The target was a peptidyl-prolyl cis-trans isomerase from a Deltaproteobacteria bacterium.

Target sequence: MLLSLLLVALFACSPQTVREPGPVERNLAEKYPWPMPTDGIPPLEGPQEELRQGLKKIVQTPGTGKVPQVGSMVALHFNVYLATDGKMVDSTALAGRPVQMSVGHGKLVKALEIGLLTMKEGERARLLVPSDLGYKKYGSYEGKIPPHADLVYDVWLISTSE

Starting nanobody, numbered sequentially along the chain: QVQLQESGGGLVQAGGSLRLSCAASGNILSIFSMGWYRQAPGKEREFVASITSRGSTNYADSVKGRFTISRDNAKNTVYLQMNSLKPEDTAVYYCAVWGLLLNSRNPDYGYWGQGTQVTVSS

Backbone model:
């Protein structure tokens, strides 16, 4: 009786995988690792595609899946660097898993709103972001992104859903 | 849409404590960071504390050691325990949620509550 309860508790505790909302989020952390970046924008060669309003994109790895639409939920990894000196200022590596967000509601940095709508699921791309499509004249509250900063985003679009 | 409801503000004597709460509701699937900001009269809104979904915390220097942020992911609620309060802590405290680590000063980004007043008397 007591040994059975301990075995059940150990089973429940030891093999217990606490499910994140949806089983996909936990698997995404293990399946899609994103190493913590260092300062310095990694080299990337390839043609720059001109997108809207001065946004430029360089595809690192083409995707094969669907392209997000306005309202889609996406899962992604990204790193953010200051264009001026390559200082790393933001990364989803600090989350330890891909982040999920809804696209096209005007609640994201505009470069992501524009860029994600051009990316296929599985695609990795660099966005060259003029400050008007980033944090504009405002910068970040934390001060890591100053006003009028141009940015470089390295983005991996992992999944998109309706 | 995301709605935020702050609570727990009030009047307190210097050296006292308050605990703020902020519950997020609505379409909240992509909340990565939750945090607290404050705005004293005549001043710009400033960062106080943030916490990620993994529990990683960050604090403004002015509150380190006195304030503790925590979150309950099941309830999508963030808390700010404020100890050893000083008159300079007097402000409207705003809850915010966002999908990035860095919160933009652009008022069009992110989701914000309406604020709760904290007043610390000397």
């Amino acid at each position: 009786m007591l040994l059975s309860l301990l075995l059940v508790a150990l089973f429940a505790c030891s093999p217990q995988t606490v499910r994140e909302p949806g089983p996909v989020e936990r698997n995404l952390a293990e399946k899609y690792p994103w190493p913590m970046p260092t300062d310095g924008i990694p080299p990337l060669e390839g043609p720059q595609e001109e997108l809207r309003q001065g946004l430029k994109k360089i595809v690192q790895t083409p995707g094969t899946g669907k392209v997000p639409q306005v309202g889609s939920m996406v899962a992604l990894h990204f790193n953010v660097y200051l264009a001026t000196d390559g200082k790393m200022v933001d990364s989803t590596a600090l989350a330890g898993r891909p982040v999920q967000m809804s696209v096209g509601h005007g609640k994201l940095v505009k470069a992501l709103e524009i860029g994600l709508l051009t990316m296929k699921e599985g695609e990795r791309a660099r966005l060259l972001v003029p400050s008007d499509l980033g944090y504009k004249k405002y910068g970040s509250y934390e001060g890591k992104i100053p006003p009028h900063a141009d940015l470089v985003y390295d983005v991996w679009l992992i999944s998109t859903s309706e | 849409q995301v709605q935020l409801q702050e609570s727990g503000g009030g009047l307190v004597q210097a050296g006292g404590s308050l605990r703020l709460s902020c519950a997020a509701s609505g379409n909240i699937l992509s909340i990565f960071s939750m945090g607290w900001y404050r705005q004293a009269p005549g001043k710009e809104r400033e960062f106080v504390a943030s916490i990620t979904s993994r529990g990683s915390t960050n604090y403004a220097d002015s509150v380190k050691g006195r304030f503790t942020i925590s979150r309950d992911n099941a309830k999508n609620t963030v808390y700010l325990q404020m100890n050893s309060l000083k008159p300079e802590d007097t402000a409207v405290y705003y809850c915010a949620v966002w999908g990035l680590l860095l919160n933009s000063r652009n008022p069009d980004y992110g989701y914000w509550g309406q604020g709760t007043q904290v007043t610390v008397s000397s």

All structures and effects described here came from computational prediction, and none was measured.

## Step 1: Positions 107 and 109

With p.Pro107Leu + p.Tyr109Met in CDR3, computed binding went down relative to the starting design, the first reference. Pro107 had rested against target Tyr138, while Tyr109 had contacted target Leu108 and Val109 and hydrogen-bonded to the target backbone at Lys110 and Gly134. The variant could not be placed reliably. Losing proline's rigidity or tyrosine's hydroxyl may have mattered, but the two effects were inseparable.

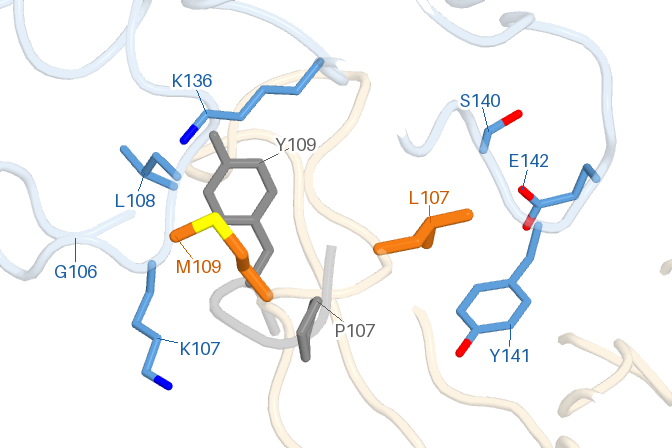
Replacements p.Pro107Leu + p.Tyr109Met, overlaid on the earlier pose near target Lys107, Leu108 and Tyr141, with old side chains gray, new ones orange and target residues blue. These views use one predicted model apiece and draw its polar contacts as dashes; only those that persist from model to model count as bonds in the text.

## Step 2: Position 106

The p.Asn106Tyr variant was predicted to bind worse. Asn106 in CDR3 had lain against target Tyr138, and with tyrosine there the model found no dependable arrangement. Asparagine often supports tight turns, so a bulky ring may have suited the loop poorly.

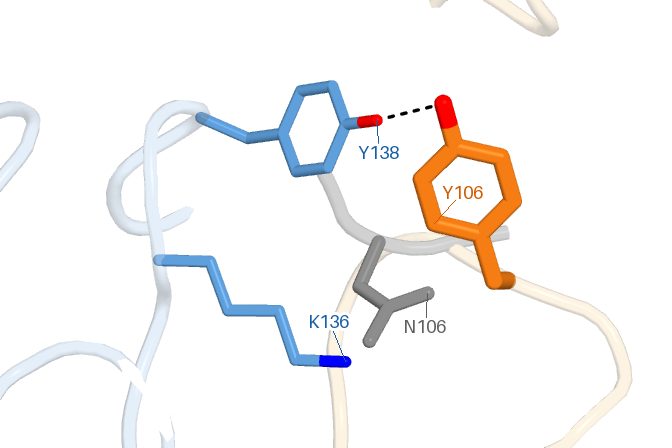
Replacement p.Asn106Tyr beside target Lys136 and Tyr138.

## Step 3: Positions 29 and 106

Predicted affinity decreased with p.Leu29Phe + p.Asn106Val. Leu29 in CDR1 had only grazed target Met73 and Gln100, and Asn106 had met target Tyr138. The new complex was too uncertain to interpret. A need for asparagine at 106 would fit this step and the previous one, although Phe29 could also have contributed.

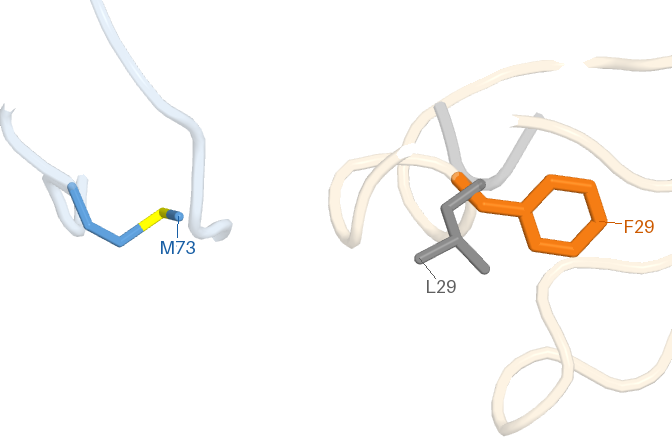
Replacement p.Leu29Phe near target Met73.

## Step 4: Positions 32 and 109

The pair p.Phe32Asn + p.Tyr109Leu was predicted to boost binding and became the reference. In CDR1, Phe32 had leaned on target Leu94 and Ala95, whereas Asn32 met target Val99 and hydrogen-bonded to the backbone of target Gln100. In CDR3, Leu109 gave up tyrosine's hydrogen bonds and lay against target Lys107, whose long aliphatic stem can accommodate a nonpolar neighbor.

The nanobody also shifted. Its Leu100 reached target Met101 and Val109, and its Ser56 bonded to the backbone of target Leu94, while its Leu101 and Leu102 lost target Leu94 and Val89, respectively. The gain may have reflected this overall reseating, and neither replacement could be credited alone.

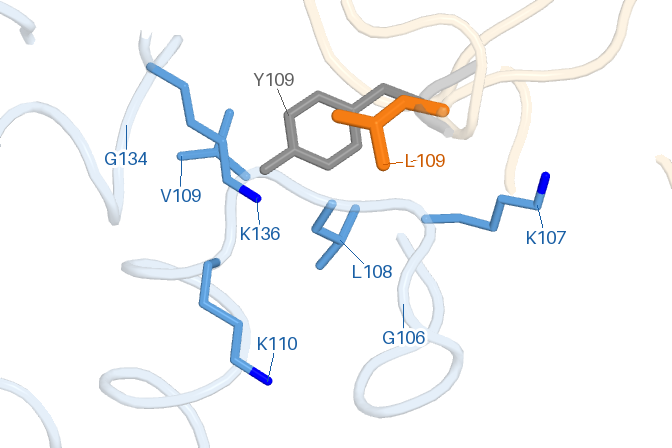
Replacement p.Tyr109Leu among target Lys107, Leu108, Val109, Lys110 and Gly134.

## Step 5: Positions 98 and 102

Computed binding went up with p.Trp98Pro + p.Leu102Pro, both in CDR3, and this variant became the reference. Trp98 had brushed target Glu142, while Pro98 had no stable partner. Pro102 kept leucine's contacts with target Asp90, Lys144 and Ile145 and its backbone hydrogen bond to target Tyr135. It added target Ser140 but no longer nestled against Tyr135 or Glu142.

Elsewhere, binder Gly110 gained a backbone-to-backbone hydrogen bond with target Lys107, while the Ser56 bond and contacts with target Met101 and Thr92 disappeared. Proline restricts backbone motion, so one or both replacements may have held the loop in a favorable shape.

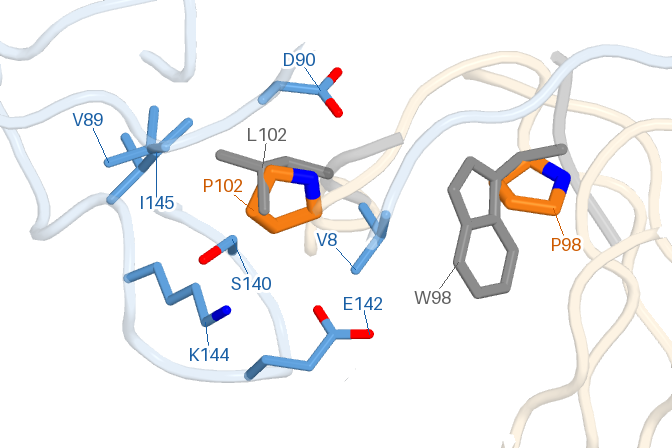
Replacements p.Trp98Pro + p.Leu102Pro with target Asp90, Ser140, Glu142, Lys144 and Ile145.

## Step 6: Positions 59 and 110

The p.Tyr59Leu + p.Gly110Asn variant scored far below the reference. Tyr59 in CDR2 had made no lasting target contact, whereas Gly110 in CDR3 had supplied the backbone bond to target Lys107. No reliable complex emerged. Adding a side chain at 110 was the likelier cause, though this pair could not establish it.

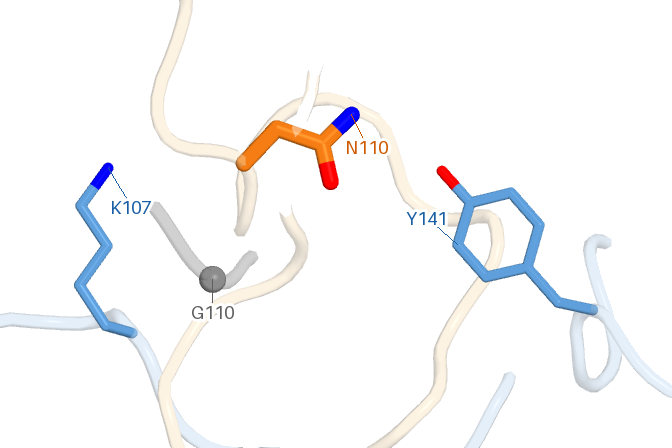
Replacement p.Gly110Asn near target Lys107 and Tyr141.

## Step 7: Position 111

Predicted affinity decreased sharply with p.Tyr111Gln. Tyr111, at the end of CDR3, had lain against target Lys107, but glutamine made no persistent contact. The binder moved, its Leu29 losing target Met73 and its Leu109 losing target Leu108. An aromatic face is a good partner for lysine, and a flexible amide probably could not substitute.

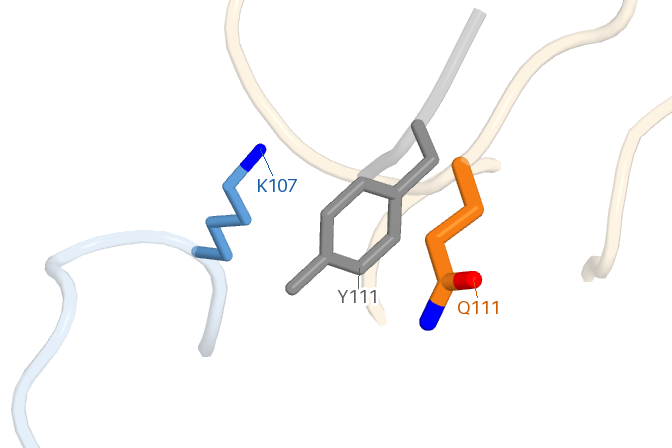
Replacement p.Tyr111Gln beside target Lys107.

## Step 8: Positions 104 and 106

Together, p.Ser104Ala + p.Asn106Ile were predicted to diminish binding greatly. These CDR3 residues had touched target Tyr135 and Tyr138, respectively, and the variant had no trustworthy placement. Small polar side chains may have supported this stretch of loop. That reading fitted the earlier results at 106, but the role of Ser104 remained unresolved.

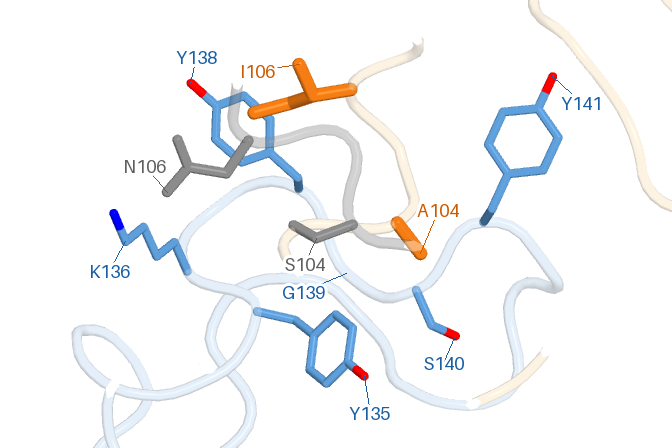
Replacements p.Ser104Ala + p.Asn106Ile near target Tyr135, Tyr138 and Tyr141.

## Step 9: Positions 30 and 56

The p.Ser30Pro + p.Ser56Gly variant was predicted to bind worse. In CDR1, proline skimmed target Gln100 just as serine had. In CDR2, glycine lost serine's faint contact with target Val18. Such small differences did not explain the decline.

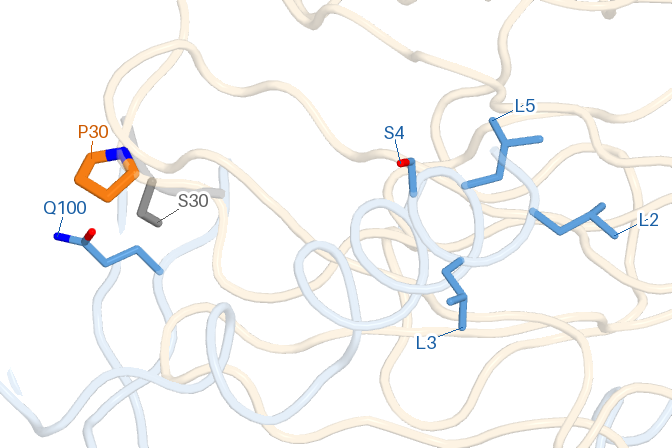
Replacement p.Ser30Pro near target Gln100 and residues Leu2 to Leu5.

## Step 10: Position 100

Computed binding stayed about level with p.Leu100Phe, which was not kept. Leu100 in CDR3 had sat among target Phe78, Val109 and Leu112. Phenylalanine retained Phe78 and Leu112, lost Val109, and reached target Leu76, Met101 and Tyr153. This hydrophobic pocket apparently had room for a ring, but filling it further brought no advantage.

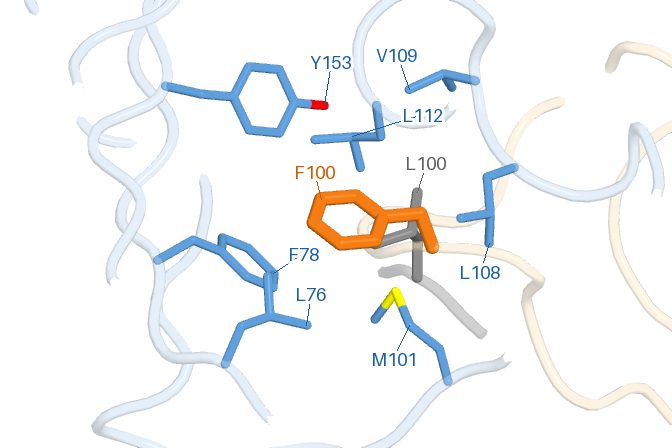
Replacement p.Leu100Phe among target Leu76, Phe78, Met101, Leu112 and Tyr153.

## Step 11: Positions 56 and 105

With p.Ser56Thr + p.Arg105His, computed binding went down steeply. Thr56 in CDR2 lost the marginal contact with target Val18. In CDR3, His105 kept most of arginine's contacts along target Tyr138 to Tyr141, including the backbone bond with Gly139, and added hydrogen bonds to Ser140 and Tyr141.

However, the nanobody settled differently. Its Asn103 lost a backbone bond to target Glu142, its Pro107 left target Tyr138, and its Leu109 left target Lys107. These losses may have outweighed the new bonds, though neither replacement was tested alone.

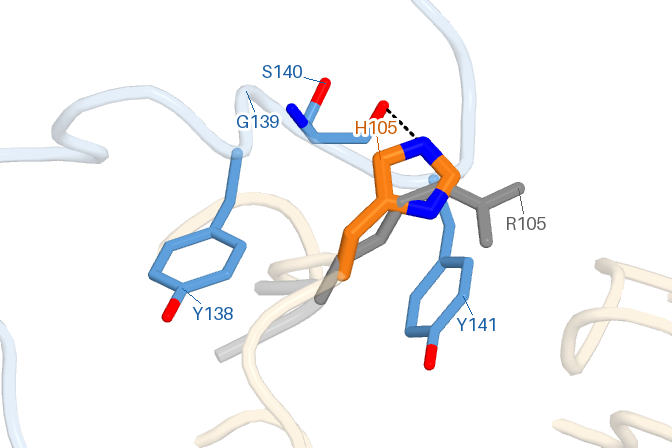
Replacement p.Arg105His along target Tyr138, Gly139, Ser140 and Tyr141.

## Step 12: Position 101

The replacement p.Leu101Lys was predicted to diminish binding severely. Leu101 in CDR3 had made only light contact with target Asp90 and Tyr135, yet the lysine variant could not be positioned with confidence. Although aspartate offered an opposite charge, burying lysine beside the hydrophobic pocket was probably too costly.

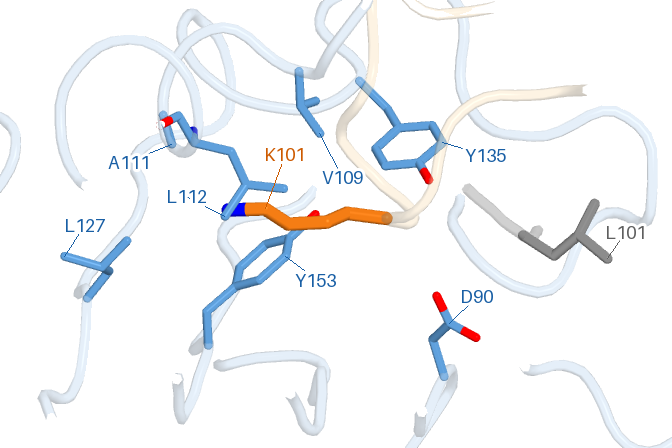
Replacement p.Leu101Lys, overlaid on the earlier pose near target Asp90, Val109, Leu112 and Tyr135.

## Step 13: Position 110

On its own, p.Gly110Asp scored far below the reference. Gly110 had paired its backbone with that of target Lys107, and aspartate left the binding mode uncertain despite its complementary charge. Together with step 6, this suggested that the position needed glycine's small size or backbone freedom.

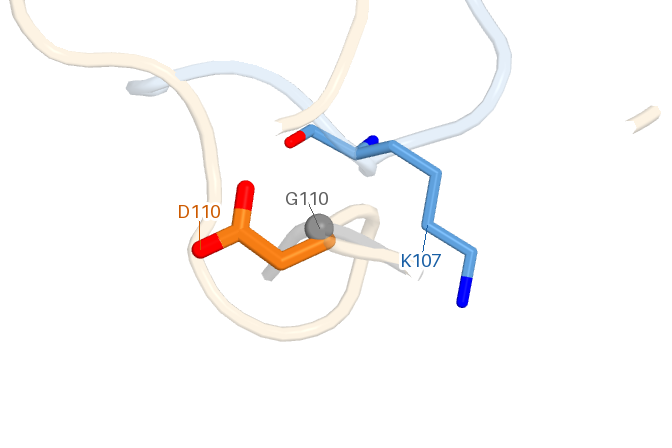
Replacement p.Gly110Asp, overlaid on the earlier pose beside target Lys107.

## Step 14: Position 33

Predicted affinity was essentially unchanged by p.Ser33Met, so the reference stood. Ser33 in CDR1 had no regular partner, and the longer methionine just reached target Asp90 and Glu142. Binder Asn32 gained target Ala95, and binder Leu100 gained target Tyr153. A nonpolar side chain presumably had little to gain from two acidic neighbors.

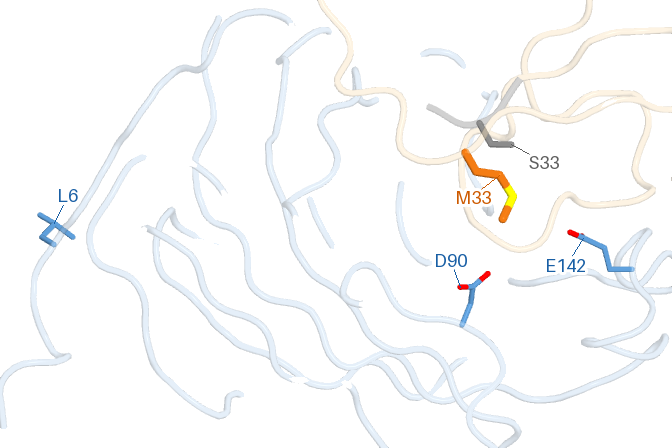
Replacement p.Ser33Met near target Leu6, Asp90 and Glu142.

## Step 15: Position 31

The p.Ile31Val variant was predicted to bind better and became the reference. Ile31 in CDR1 had made no consistent contact, whereas valine settled against target Gln100, and binder Leu29 lost target Met73. Removing one carbon may have allowed a closer fit against the target's strand.

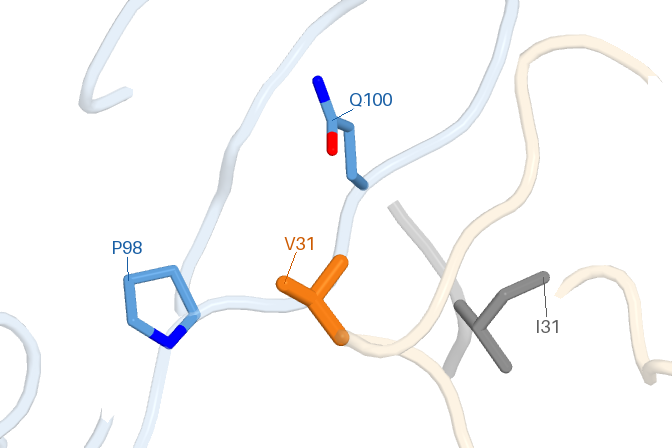
Replacement p.Ile31Val near target Pro98 and Gln100, with the old binder overlaid on the new pose.

## Step 16: Position 111

Computed binding went down markedly with p.Tyr111Met. Like glutamine, methionine failed to hold tyrosine's contact with target Lys107. Binder Asn103 also lost its backbone bond to target Glu142, and binder Leu109 lost target Val109. Since both polar and nonpolar flexible chains fared poorly, tyrosine's ring was probably what mattered.

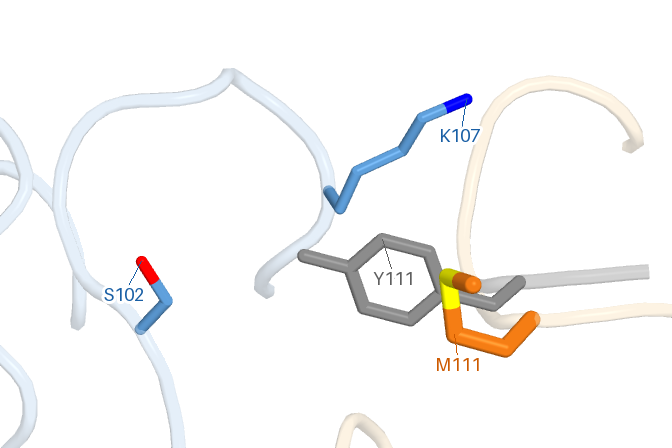
Replacement p.Tyr111Met near target Ser102 and Lys107.

## Step 17: Position 100

Predicted affinity increased with p.Leu100Val, which was carried forward. In the current reference, Leu100 had contacted only target Leu112, while valine met target Leu108, Val109 and Tyr135. Neighboring binder Leu101 now pressed against target Phe78 and Asp90, although binder Asn103 lost its bond to target Glu142. The shorter side chain may have let positions 100 and 101 share the pocket better, which extra bulk in step 10 had apparently not achieved.

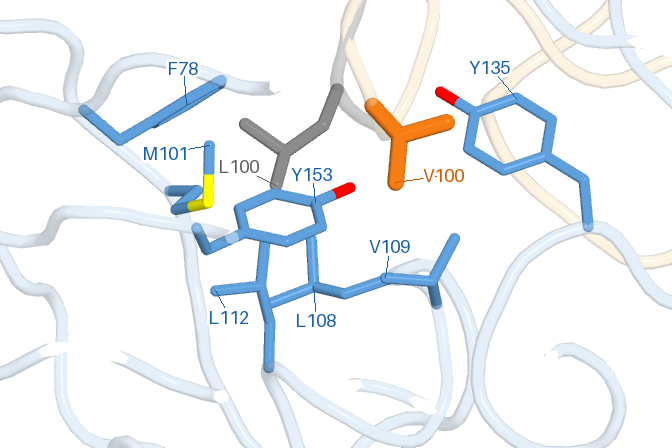
Replacement p.Leu100Val among target Phe78, Leu108, Val109, Leu112 and Tyr135.

## Step 18: Position 53

The p.Ser53Gly variant scored below the reference. Ser53 in CDR2 had hydrogen-bonded to the backbone of target Ala95, whereas glycine, lacking the hydroxyl, made a backbone bond to target Arg19. Binder Arg105 gained bonds to the backbones of target Ser140 and Tyr141, but these apparently did not make up for the missing serine.

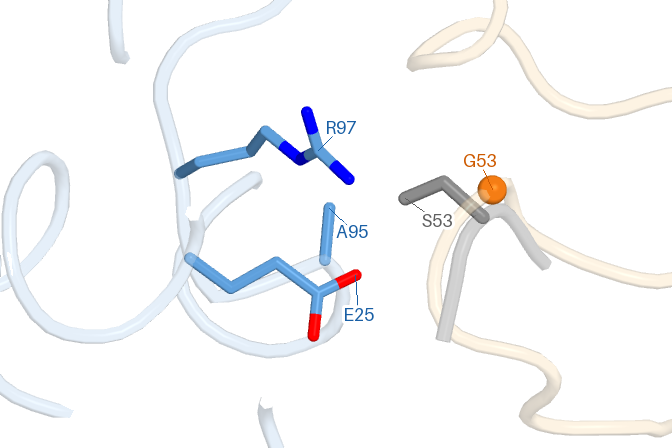
Replacement p.Ser53Gly near target Glu25, Ala95 and Arg97.

## The final design and the target's preferences

The best design was the reference from step 17, carrying p.Ile31Val + p.Phe32Asn + p.Trp98Pro + p.Leu100Val + p.Leu102Pro + p.Tyr109Leu. It was predicted to bind far better than the starting nanobody, with a confidently modelled interface.

Final sequence: QVQLQESGGGLVQAGGSLRLSCAASGNILSVNSMGWYRQAPGKEREFVASITSRGSTNYADSVKGRFTISRDNAKNTVYLQMNSLKPEDTAVYYCAVPGVLPNSRNPDLGYWGQGTQVTVSS

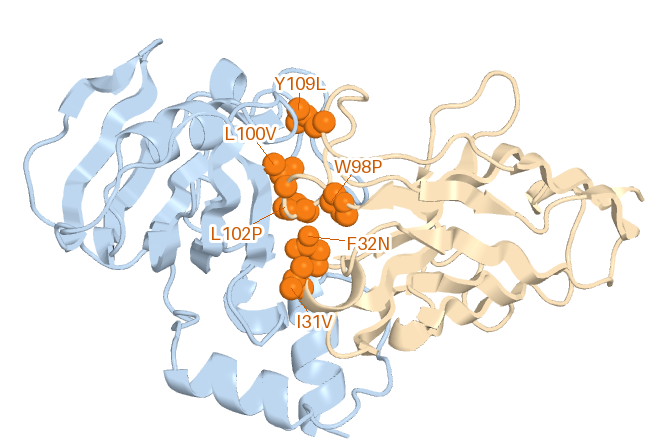
The final complex, with the target pale blue, the binder pale orange and side chains that differ from the start as orange spheres.

CDR3 carried most of the interface. The predictions favored compact Val100 against target Leu108, Val109 and Tyr135, with nonpolar Leu101 beside target Phe78. Binder residues 102 to 107 followed the target's Tyr135 to Ile145 region, where the favored design combined Pro102 with the original Asn103, Ser104, Arg105, Asn106 and Pro107. Around target Lys107, the preference was for aliphatic Leu109, side-chain-free Gly110 and aromatic Tyr111.

Outside CDR3, the predictions favored a small Val31 and the Ser53 hydroxyl at target Ala95, while framework Tyr37, Arg45 and Trp112 surrounded target Tyr141. Asn32 with Leu109, and Pro98 with Pro102, were supported only as pairs.

The predictions argued against lysine at 101, bulky or branched residues at 106, a side chain at 110, flexible substitutes for Tyr111 and glycine at 53. Extra bulk at 33 or 100 brought no computed gain, and new hydrogen bonds were no guarantee of one.